Designing a nanobody against a bacterial dodecin domain

The surface this nanobody covers, on a bacterial dodecin domain-containing protein, is a stretch of beta sheet and the helix beside it, where hydrophobic side chains lie among polar and charged ones. Every structure and binding outcome here is a model's prediction, and nothing has been measured in an assay.

Target: MAVAKTLEIISSSTESIEAAVREGIAKAGETIHDIQEAWVQSTKALVNDNKVVEWRVTLKITFIVK

Starting nanobody: EVQLVESGGGLVQPGGSLRLSCAASGFEFDLSAVSWVRQAPGKGLEWIGRIDLLGRTDYNPSLKSLVTISRDNSKNTLYLQMNSLRAEDTATYYCAKDRAALGPPGAPPEFDYWGQGTTVTVSS

The predicted pose of the binder on its target:
């Protein structure tokens, strides 16, 4: 019987929300195998001089542990 | 039961060095980010730095030249190496489990669990 576990990840990108999510999952995947899904719990735009300079996401990723 | 137990504190001379240890149990240490935080007498908490599940470290810029954080996942142990200690480094030193296992540099830390602390006194 496989067990599903979750971890919280914070990730960012200067390009887009999609890039932040994709890069966060890729980085977690360097250590964590069998990632099944990621819940995008929150999305933030970091702002400087009234311009968005960074997208930041909080992800809860679900993966399988045997 | 999650536990974080610091050790290695004590009295040290100015200019000296000290290595603190934090023994972790009750959670998947190798899948966690963990931090050191200190509190000088009569002062607030000061975050020292963290090491994430990838082994990357992120330090408080004001302390970066004085400290090195490392981990040994085979022993479930977090370390803090401090060099060139000064009287102002007198404090209680805590280890803490970060809520997020990964994060961008400079992100404010939030913690799930704390240790009891170990006291370091720097005195001539």
């Amino acid at each position: 019987m496989a067990v599903a576990k979750t971890l919280e990840i914070i990730s960012s990108s200067t390009e887009s929300i999609e890039a932040a999510v994709r890069e966060g999952i890729a980085k977690a995947g360097e250590t964590i195998h069998d990632i099944q899904e990621a819940w995008v719990q929150s999305t933030k735009a970091l702002v400087n001089d009234n311009k968005v300079v960074e997208w930041r996401v909080t992800l809860k990723i679900t993966f399988i542990v045997k | 039961e999650v536990q974080l137990v610091e050790s290695g504190g004590g009295l040290v001379q100015p200019g000296g060095s000290l290595r603190l240890s934090c023994a972790a149990s009750g959670f998947e240490f190798d899948l966690s980010a963990v931090s050191w935080v200190r509190q000088a007498p009569g002062k607030g908490l000061e975050w020292i730095g963290r090491i994430d599940l990838l082994g990357r470290t992120d330090y408080n810029p004001s302390l970066k030249s004085l400290v090195t954080i490392s981990r040994d996942n085979s022993k479930n142990t977090l370390y803090l190496q401090m060099n060139s200690l000064r009287a102002e480094d007198t404090a209680t030193y805590y280890c803490a489990k970060d809520r997020a296992a990964l994060g961008p540099p400079g992100a404010p830390p939030e913690f799930d669990y704390w240790g009891q602390g170990t006291t370091v006194t720097v005195s001539s």

Numbering runs sequentially along each chain, without an antibody scheme. At the start, the binder's CDR1 loop meets target Lys5 and Phe63, CDR2 lies against the helix, and CDR3 runs along the strand carrying Glu8 to Ile10. Each design is made from the best design so far, and its mutations carry forward only if it improves on that design.

Binder Glu28 forms a salt bridge with target Lys5, while binder Leu53 rests on target Thr31 and Ile32. Does a design with E28H and L53T outperform the start?

Result: No, it is predicted to underperform. The model cannot place it reliably, so there are no new contacts to read. Losing either the charge pair or the hydrophobic cover could be responsible.

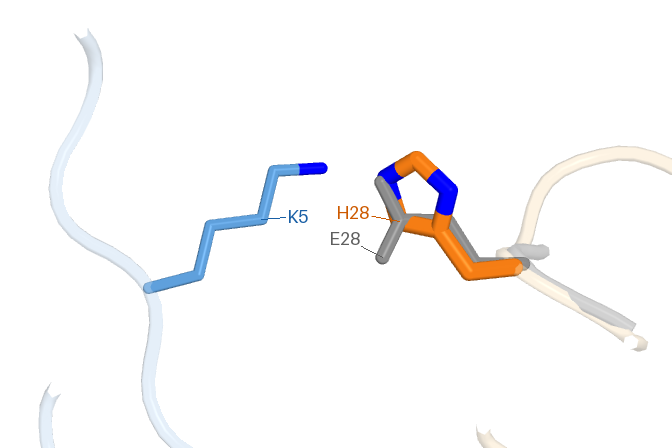
E28H beside target Lys5, with the old side chain in gray, the new one in orange and target residues in blue. Here and below, any dashes link polar atoms that lie close in one sampled model; only those that persist from model to model count as bonds in the text.

In CDR3, binder Ala101 shares a backbone hydrogen bond with target Glu8. Would A101N make a stronger or a weaker candidate?

Result: Weaker, the model suggests, and the binding position becomes uncertain. Asparagine has the same backbone groups, so the trouble probably lies in accommodating its side chain.

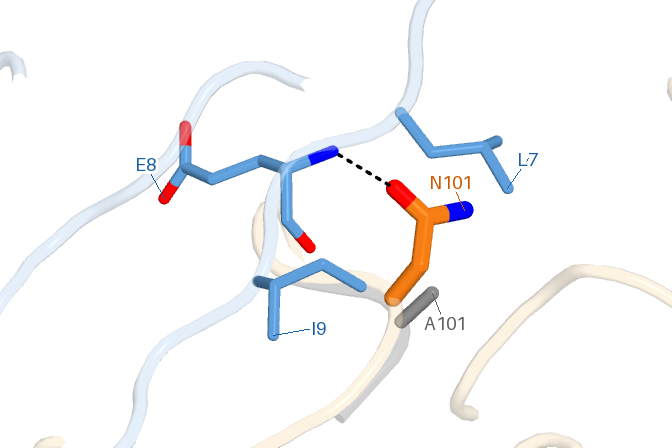
A101N with target Leu7, Glu8 and Ile9.

A101H replaces that alanine's methyl group with a side chain bearing an imidazole ring, beside the backbone bond to target Glu8. If we make it, do we lose affinity?

Result: Yes, predicted affinity falls. No dependable complex emerges, perhaps because the ring holds the backbones apart.

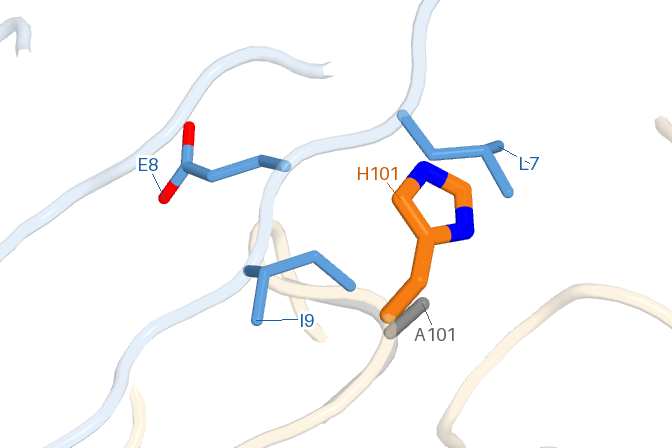
A101H with target Leu7, Glu8 and Ile9.

Tryptophan offers a broad, mostly hydrophobic surface where binder Ala101 meets target Glu8. Is A101W a gain-of-affinity mutation?

Result: No, it reduces computed affinity and leaves the binder's placement in doubt. Since polar and hydrophobic replacements both fare worse, size looks like the shared problem.

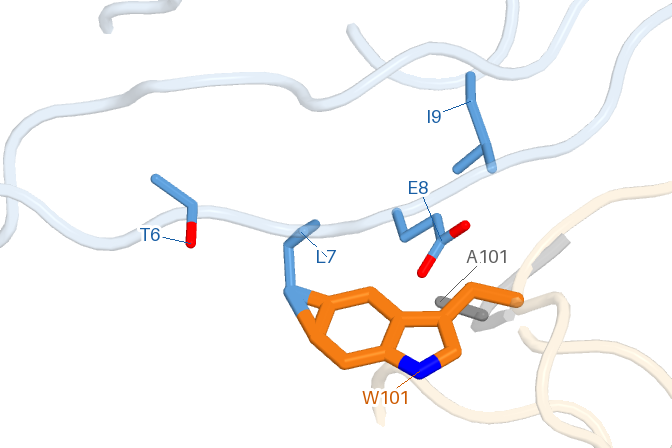
A101W with target Thr6, Leu7, Glu8 and Ile9.

Farther along CDR3, binder Ala107 only grazes target Arg56. Is A107I harmful or helpful?

Result: Neither, by the prediction. Isoleucine does settle against target Arg56, but that contact apparently adds little, and alanine stays.

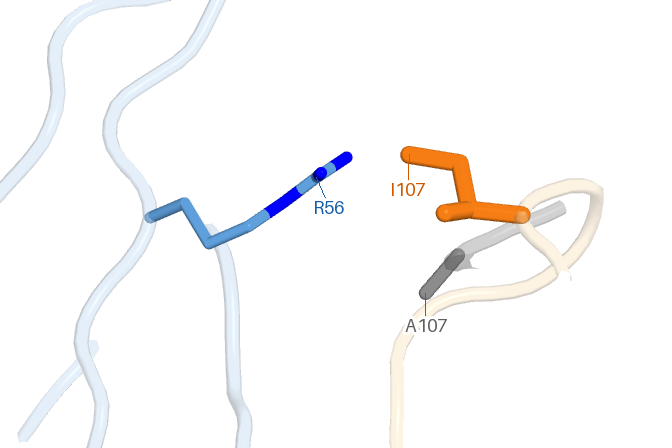
A107I beside target Arg56.

Binder Leu53 covers target Thr31 and Ile32, binder Arg99 forms a salt bridge with target Glu8, and binder Gly103 brushes target Ile10. Does combining L53E, R99N and G103V outperform the best design so far?

Result: No, it underperforms in the model, which finds no convincing way to dock it. A charge on a hydrophobic contact, a lost salt bridge and a less flexible loop are all plausible causes that this design cannot separate.

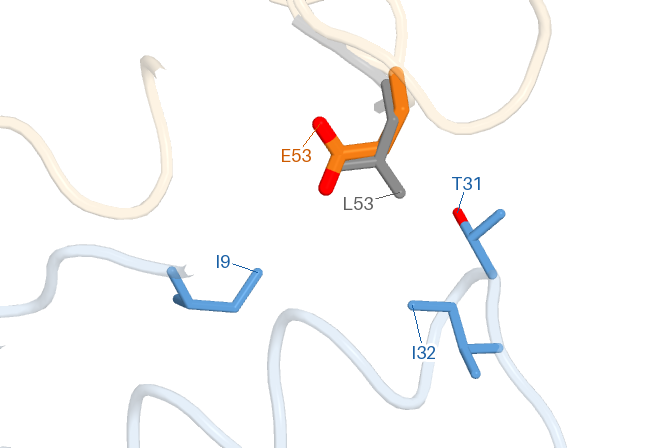
L53E, laid onto the earlier design's pose, with target Ile9, Thr31 and Ile32.

E28Q keeps the shape of binder Glu28 but removes the charge that pairs with target Lys5. If we make it, do we lose affinity?

Result: No, predicted affinity is kept. Glutamine still lies against Lys5 and hydrogen bonds to it, suggesting that a neutral polar partner is enough. With nothing gained, Glu28 stays.

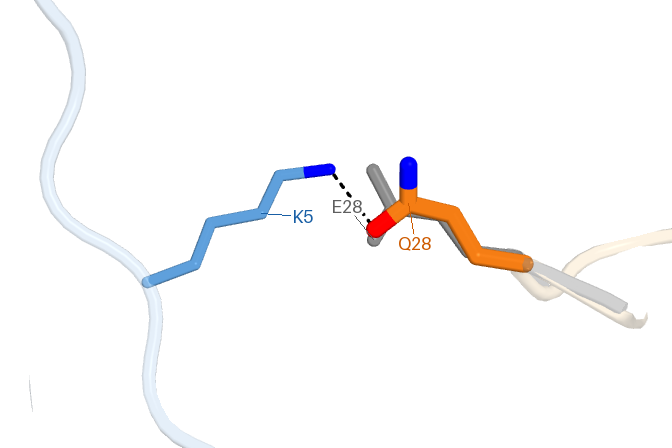
E28Q beside target Lys5.

E28S shortens the binder's partner for target Lys5, and P104N replaces a binder proline resting on target Ile10. Would the pair make a stronger or a weaker candidate?

Result: Weaker, it seems, and the modelled complex is too uncertain to interpret. Serine may fall short of the lysine, or the loop may miss proline's rigidity and nonpolar ring.

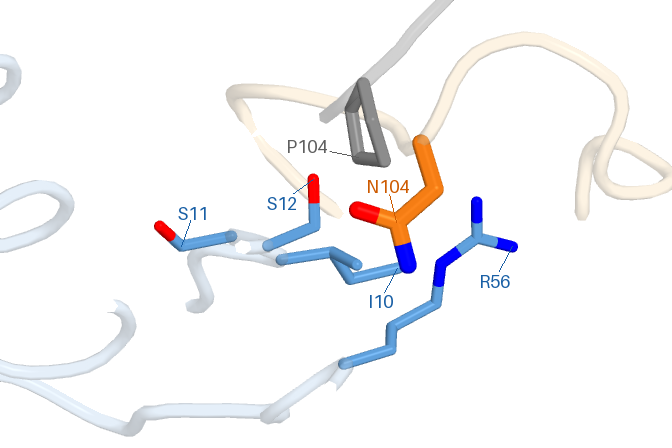
P104N, laid onto the earlier design's pose, with target Ile10, Ser11, Ser12 and Arg56.

A101K puts a flexible, positive side chain on the binder residue whose backbone bonds to acidic target Glu8. If we make it, do we lose affinity?

Result: Yes, computed affinity falls, with no trustworthy arrangement of the two chains. Asparagine, histidine, tryptophan and lysine differ in chemistry but are all larger than alanine, which suggests that there is little room here.

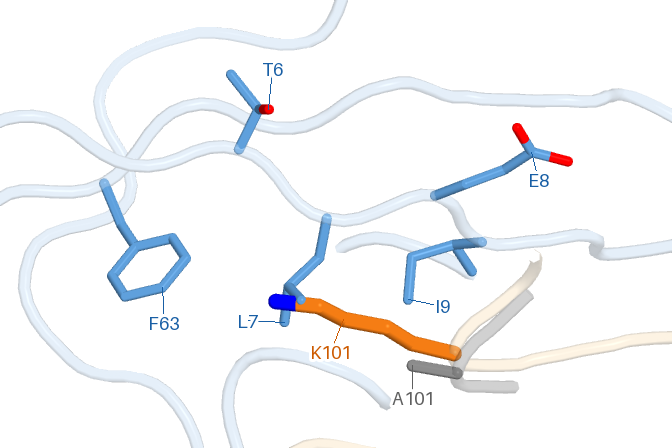
A101K, laid onto the earlier design's pose, with target Thr6, Leu7, Glu8, Ile9 and Phe63.

In CDR2, binder Leu54 leans on Lys27 of the target helix. Is L54N, which brings a polar side chain of similar size, a gain-of-affinity mutation?

Result: Yes, predicted affinity improves greatly. Asn54 hydrogen bonds to the backbone of target Lys27 and to Thr31. Binder Arg56, previously near the like charge of Lys27, now forms a salt bridge with target Glu30. Binder Ala100 also gains contact with target Ile9, and binder Pro104 with target Ser11. The amide probably satisfies polar groups near the helix end that leucine cannot, letting both loops seat better. L54N is carried forward.

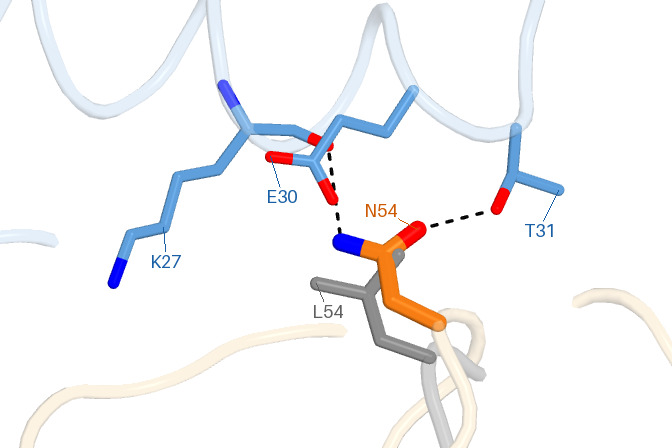
L54N with target Lys27, Glu30 and Thr31.

Binder Arg56 now pairs with target Glu30, binder Ala100 touches target Glu8, Ile9 and Ile10, and binder Ala107 just reaches the target's own Arg56. Are R56E, A100Y and A107Q together harmful or helpful?

Result: Helpful, the model indicates. Binder Glu56 forms a salt bridge with target Lys27, though it sits near the like charge of Glu30. Tyr100 keeps alanine's contacts and extends to target Thr58, while Gln107 lies on target Ile10 and hydrogen bonds to target Arg56. Binder Ala101 picks up target Leu7, and binder Pro104 leaves target Ser11. Fuller coverage of the sheet may explain the gain, but no single mutation can take the credit. All three are carried forward.

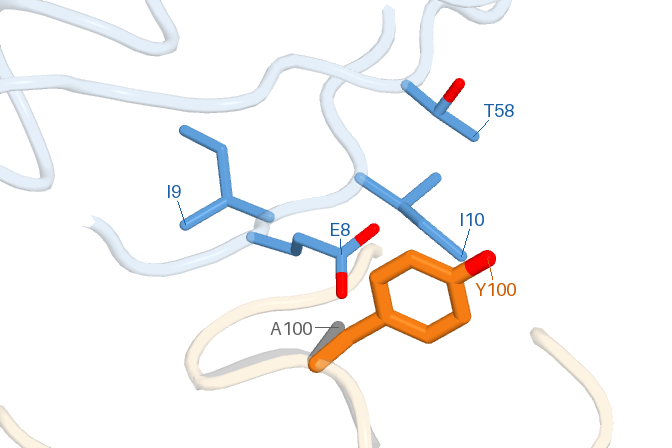
A100Y with target Glu8, Ile9, Ile10 and Thr58.

E56D shortens the binder's partner for target Lys27, and Y100F removes the hydroxyl from the ring covering the sheet. L102D changes a binder leucine that sits among target Ile9, Lys27 and Ala28 and shares a backbone hydrogen bond with Ile10. Does this combination outperform the best design so far?

Result: No, it is predicted to underperform by a wide margin. Asp56 keeps its salt bridge and Phe100 keeps the ring's contacts. Asp102 retains Ile9 and the backbone bond and gains a salt bridge with Lys27, but no longer nestles against Lys27 and Ala28. Binder Ala101 also loses target Leu7. L102D is the likeliest cause, though it is not tested alone: a salt bridge may not repay the cost of drawing a charge out of water and into leucine's place.

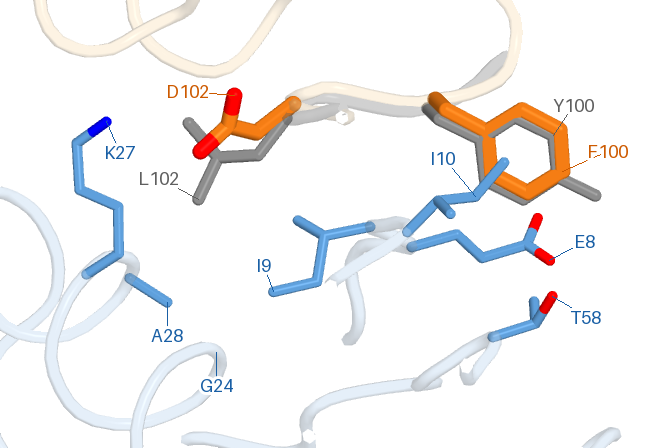
L102D and Y100F with target Glu8, Ile9, Ile10, Gly24, Lys27, Ala28 and Thr58.

Binder Tyr100 spans target Glu8 to Ile10 and Thr58, binder Pro105 skims target Arg56, and binder Gln107 meets target Ile10 and Arg56. Would Y100N, P105D and Q107I make a stronger or a weaker candidate?

Result: Much weaker, by the prediction. Asn100 hydrogen bonds to the Ile10 backbone but gives up Glu8 and Thr58, Asp105 finds no lasting partner, and Ile107 touches both neighbors without the hydrogen bond. Binder Leu53 gains a backbone hydrogen bond to target Thr31, but binder Ala101 loses target Leu7, and binder Leu102 loses both target Ala28 and its backbone bond to Ile10. Together, the mutations seem to loosen CDR3 from the strand.

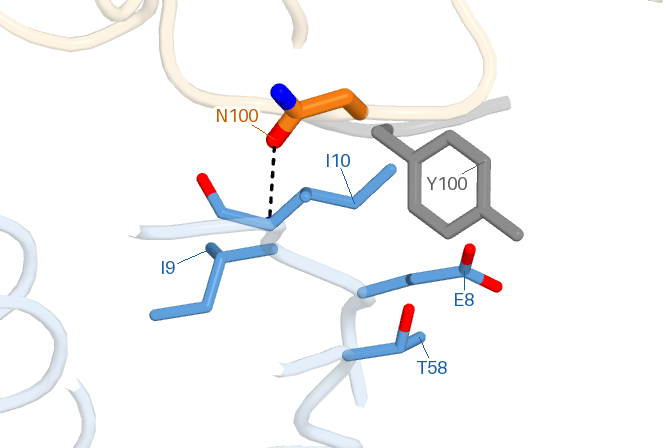
Y100N with target Glu8, Ile9, Ile10 and Thr58.

Y100R trades the binder's ring over target Glu8, Ile9, Ile10 and Thr58 for a long, positive side chain. If we make it, do we lose affinity?

Result: Yes, modelled affinity falls. Arg100 keeps the contacts from Glu8 to Ile10 and adds a salt bridge with Glu8, but it misses Thr58, and binder Arg99 stops packing against Glu8. A broad ring probably suits this partly hydrophobic patch better than another charge does.

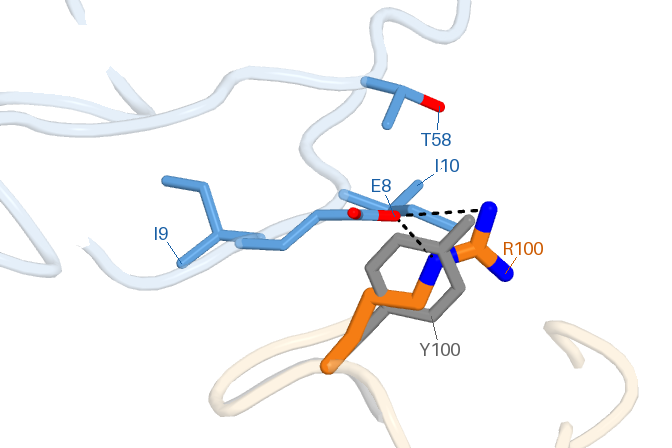
Y100R with target Glu8, Ile9, Ile10 and Thr58.

Binder Gly103 makes only glancing contact with target Ile10, and binder Pro108 has no consistent contact with the target. Is G103L with P108E a gain-of-affinity change?

Result: Yes, predicted affinity improves. Yet Leu103 still only brushes Ile10, and Glu108 finds no steady partner. The backbone of binder Pro105 gains a hydrogen bond to target Arg56, hinting at a shift in loop shape, but the contacts do not really explain the gain. Both mutations are carried forward.

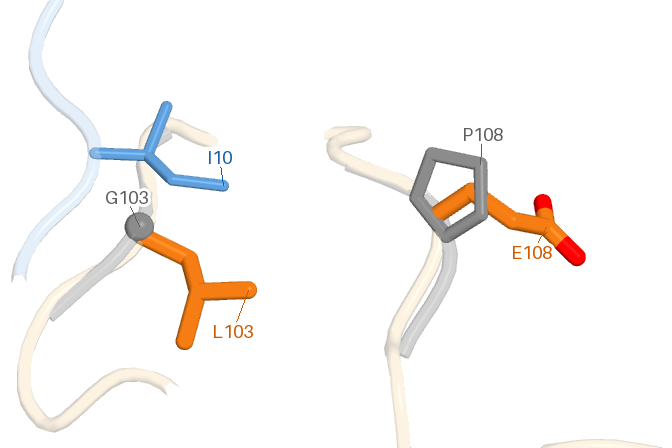
G103L and P108E with target Ile10.

Binder Arg99 lies against target Glu8 and forms a salt bridge with it. Is R99K, which keeps the positive charge, harmful or helpful?

Result: Neither, as far as the model can tell. Lys99 hardly reaches Glu8, and the bond from binder Pro105 to target Arg56 disappears, so neither interaction seems essential. Arg99 stays.

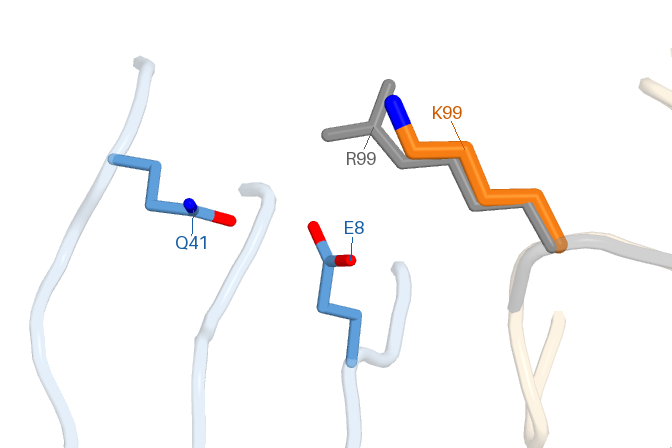
R99K with target Glu8 and Gln41.

The best design overall carries L54N, R56E, A100Y, G103L, A107Q and P108E. It is predicted to bind far better than the start, and its interface is modelled with confidence.

Final nanobody: EVQLVESGGGLVQPGGSLRLSCAASGFEFDLSAVSWVRQAPGKGLEWIGRIDLNGETDYNPSLKSLVTISRDNSKNTLYLQMNSLRAEDTATYYCAKDRYALLPPGQEPEFDYWGQGTTVTVSS

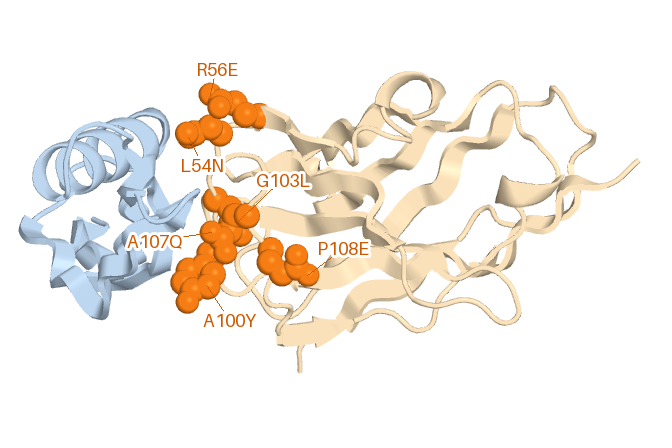
The final complex, with the target in pale blue, the binder in pale orange and the side chains that differ from the start as orange spheres.

The predictions favor a CDR3 that pairs its backbone with target Glu8 and Ile10. Along it, the binder does best with an aromatic ring at 100, a small alanine at 101 and a hydrophobic leucine at 102, between strand and helix. In CDR2, the clearest single gain is Asn54, hydrogen bonding to the helix end. Binder Glu56, Leu103, Gln107 and Glu108 are supported only as members of groups, and Leu53 and Pro104 are worth keeping, though neither is changed alone. Binder position 28 accepts glutamate or glutamine, and 99 accepts arginine or lysine.

The predictions argue against enlarging Ala101, replacing the ring at 100 with arginine or probably asparagine, and, most likely, putting a charge at 102. On this surface, a new salt bridge appears to be a poor trade for close packing along the strand.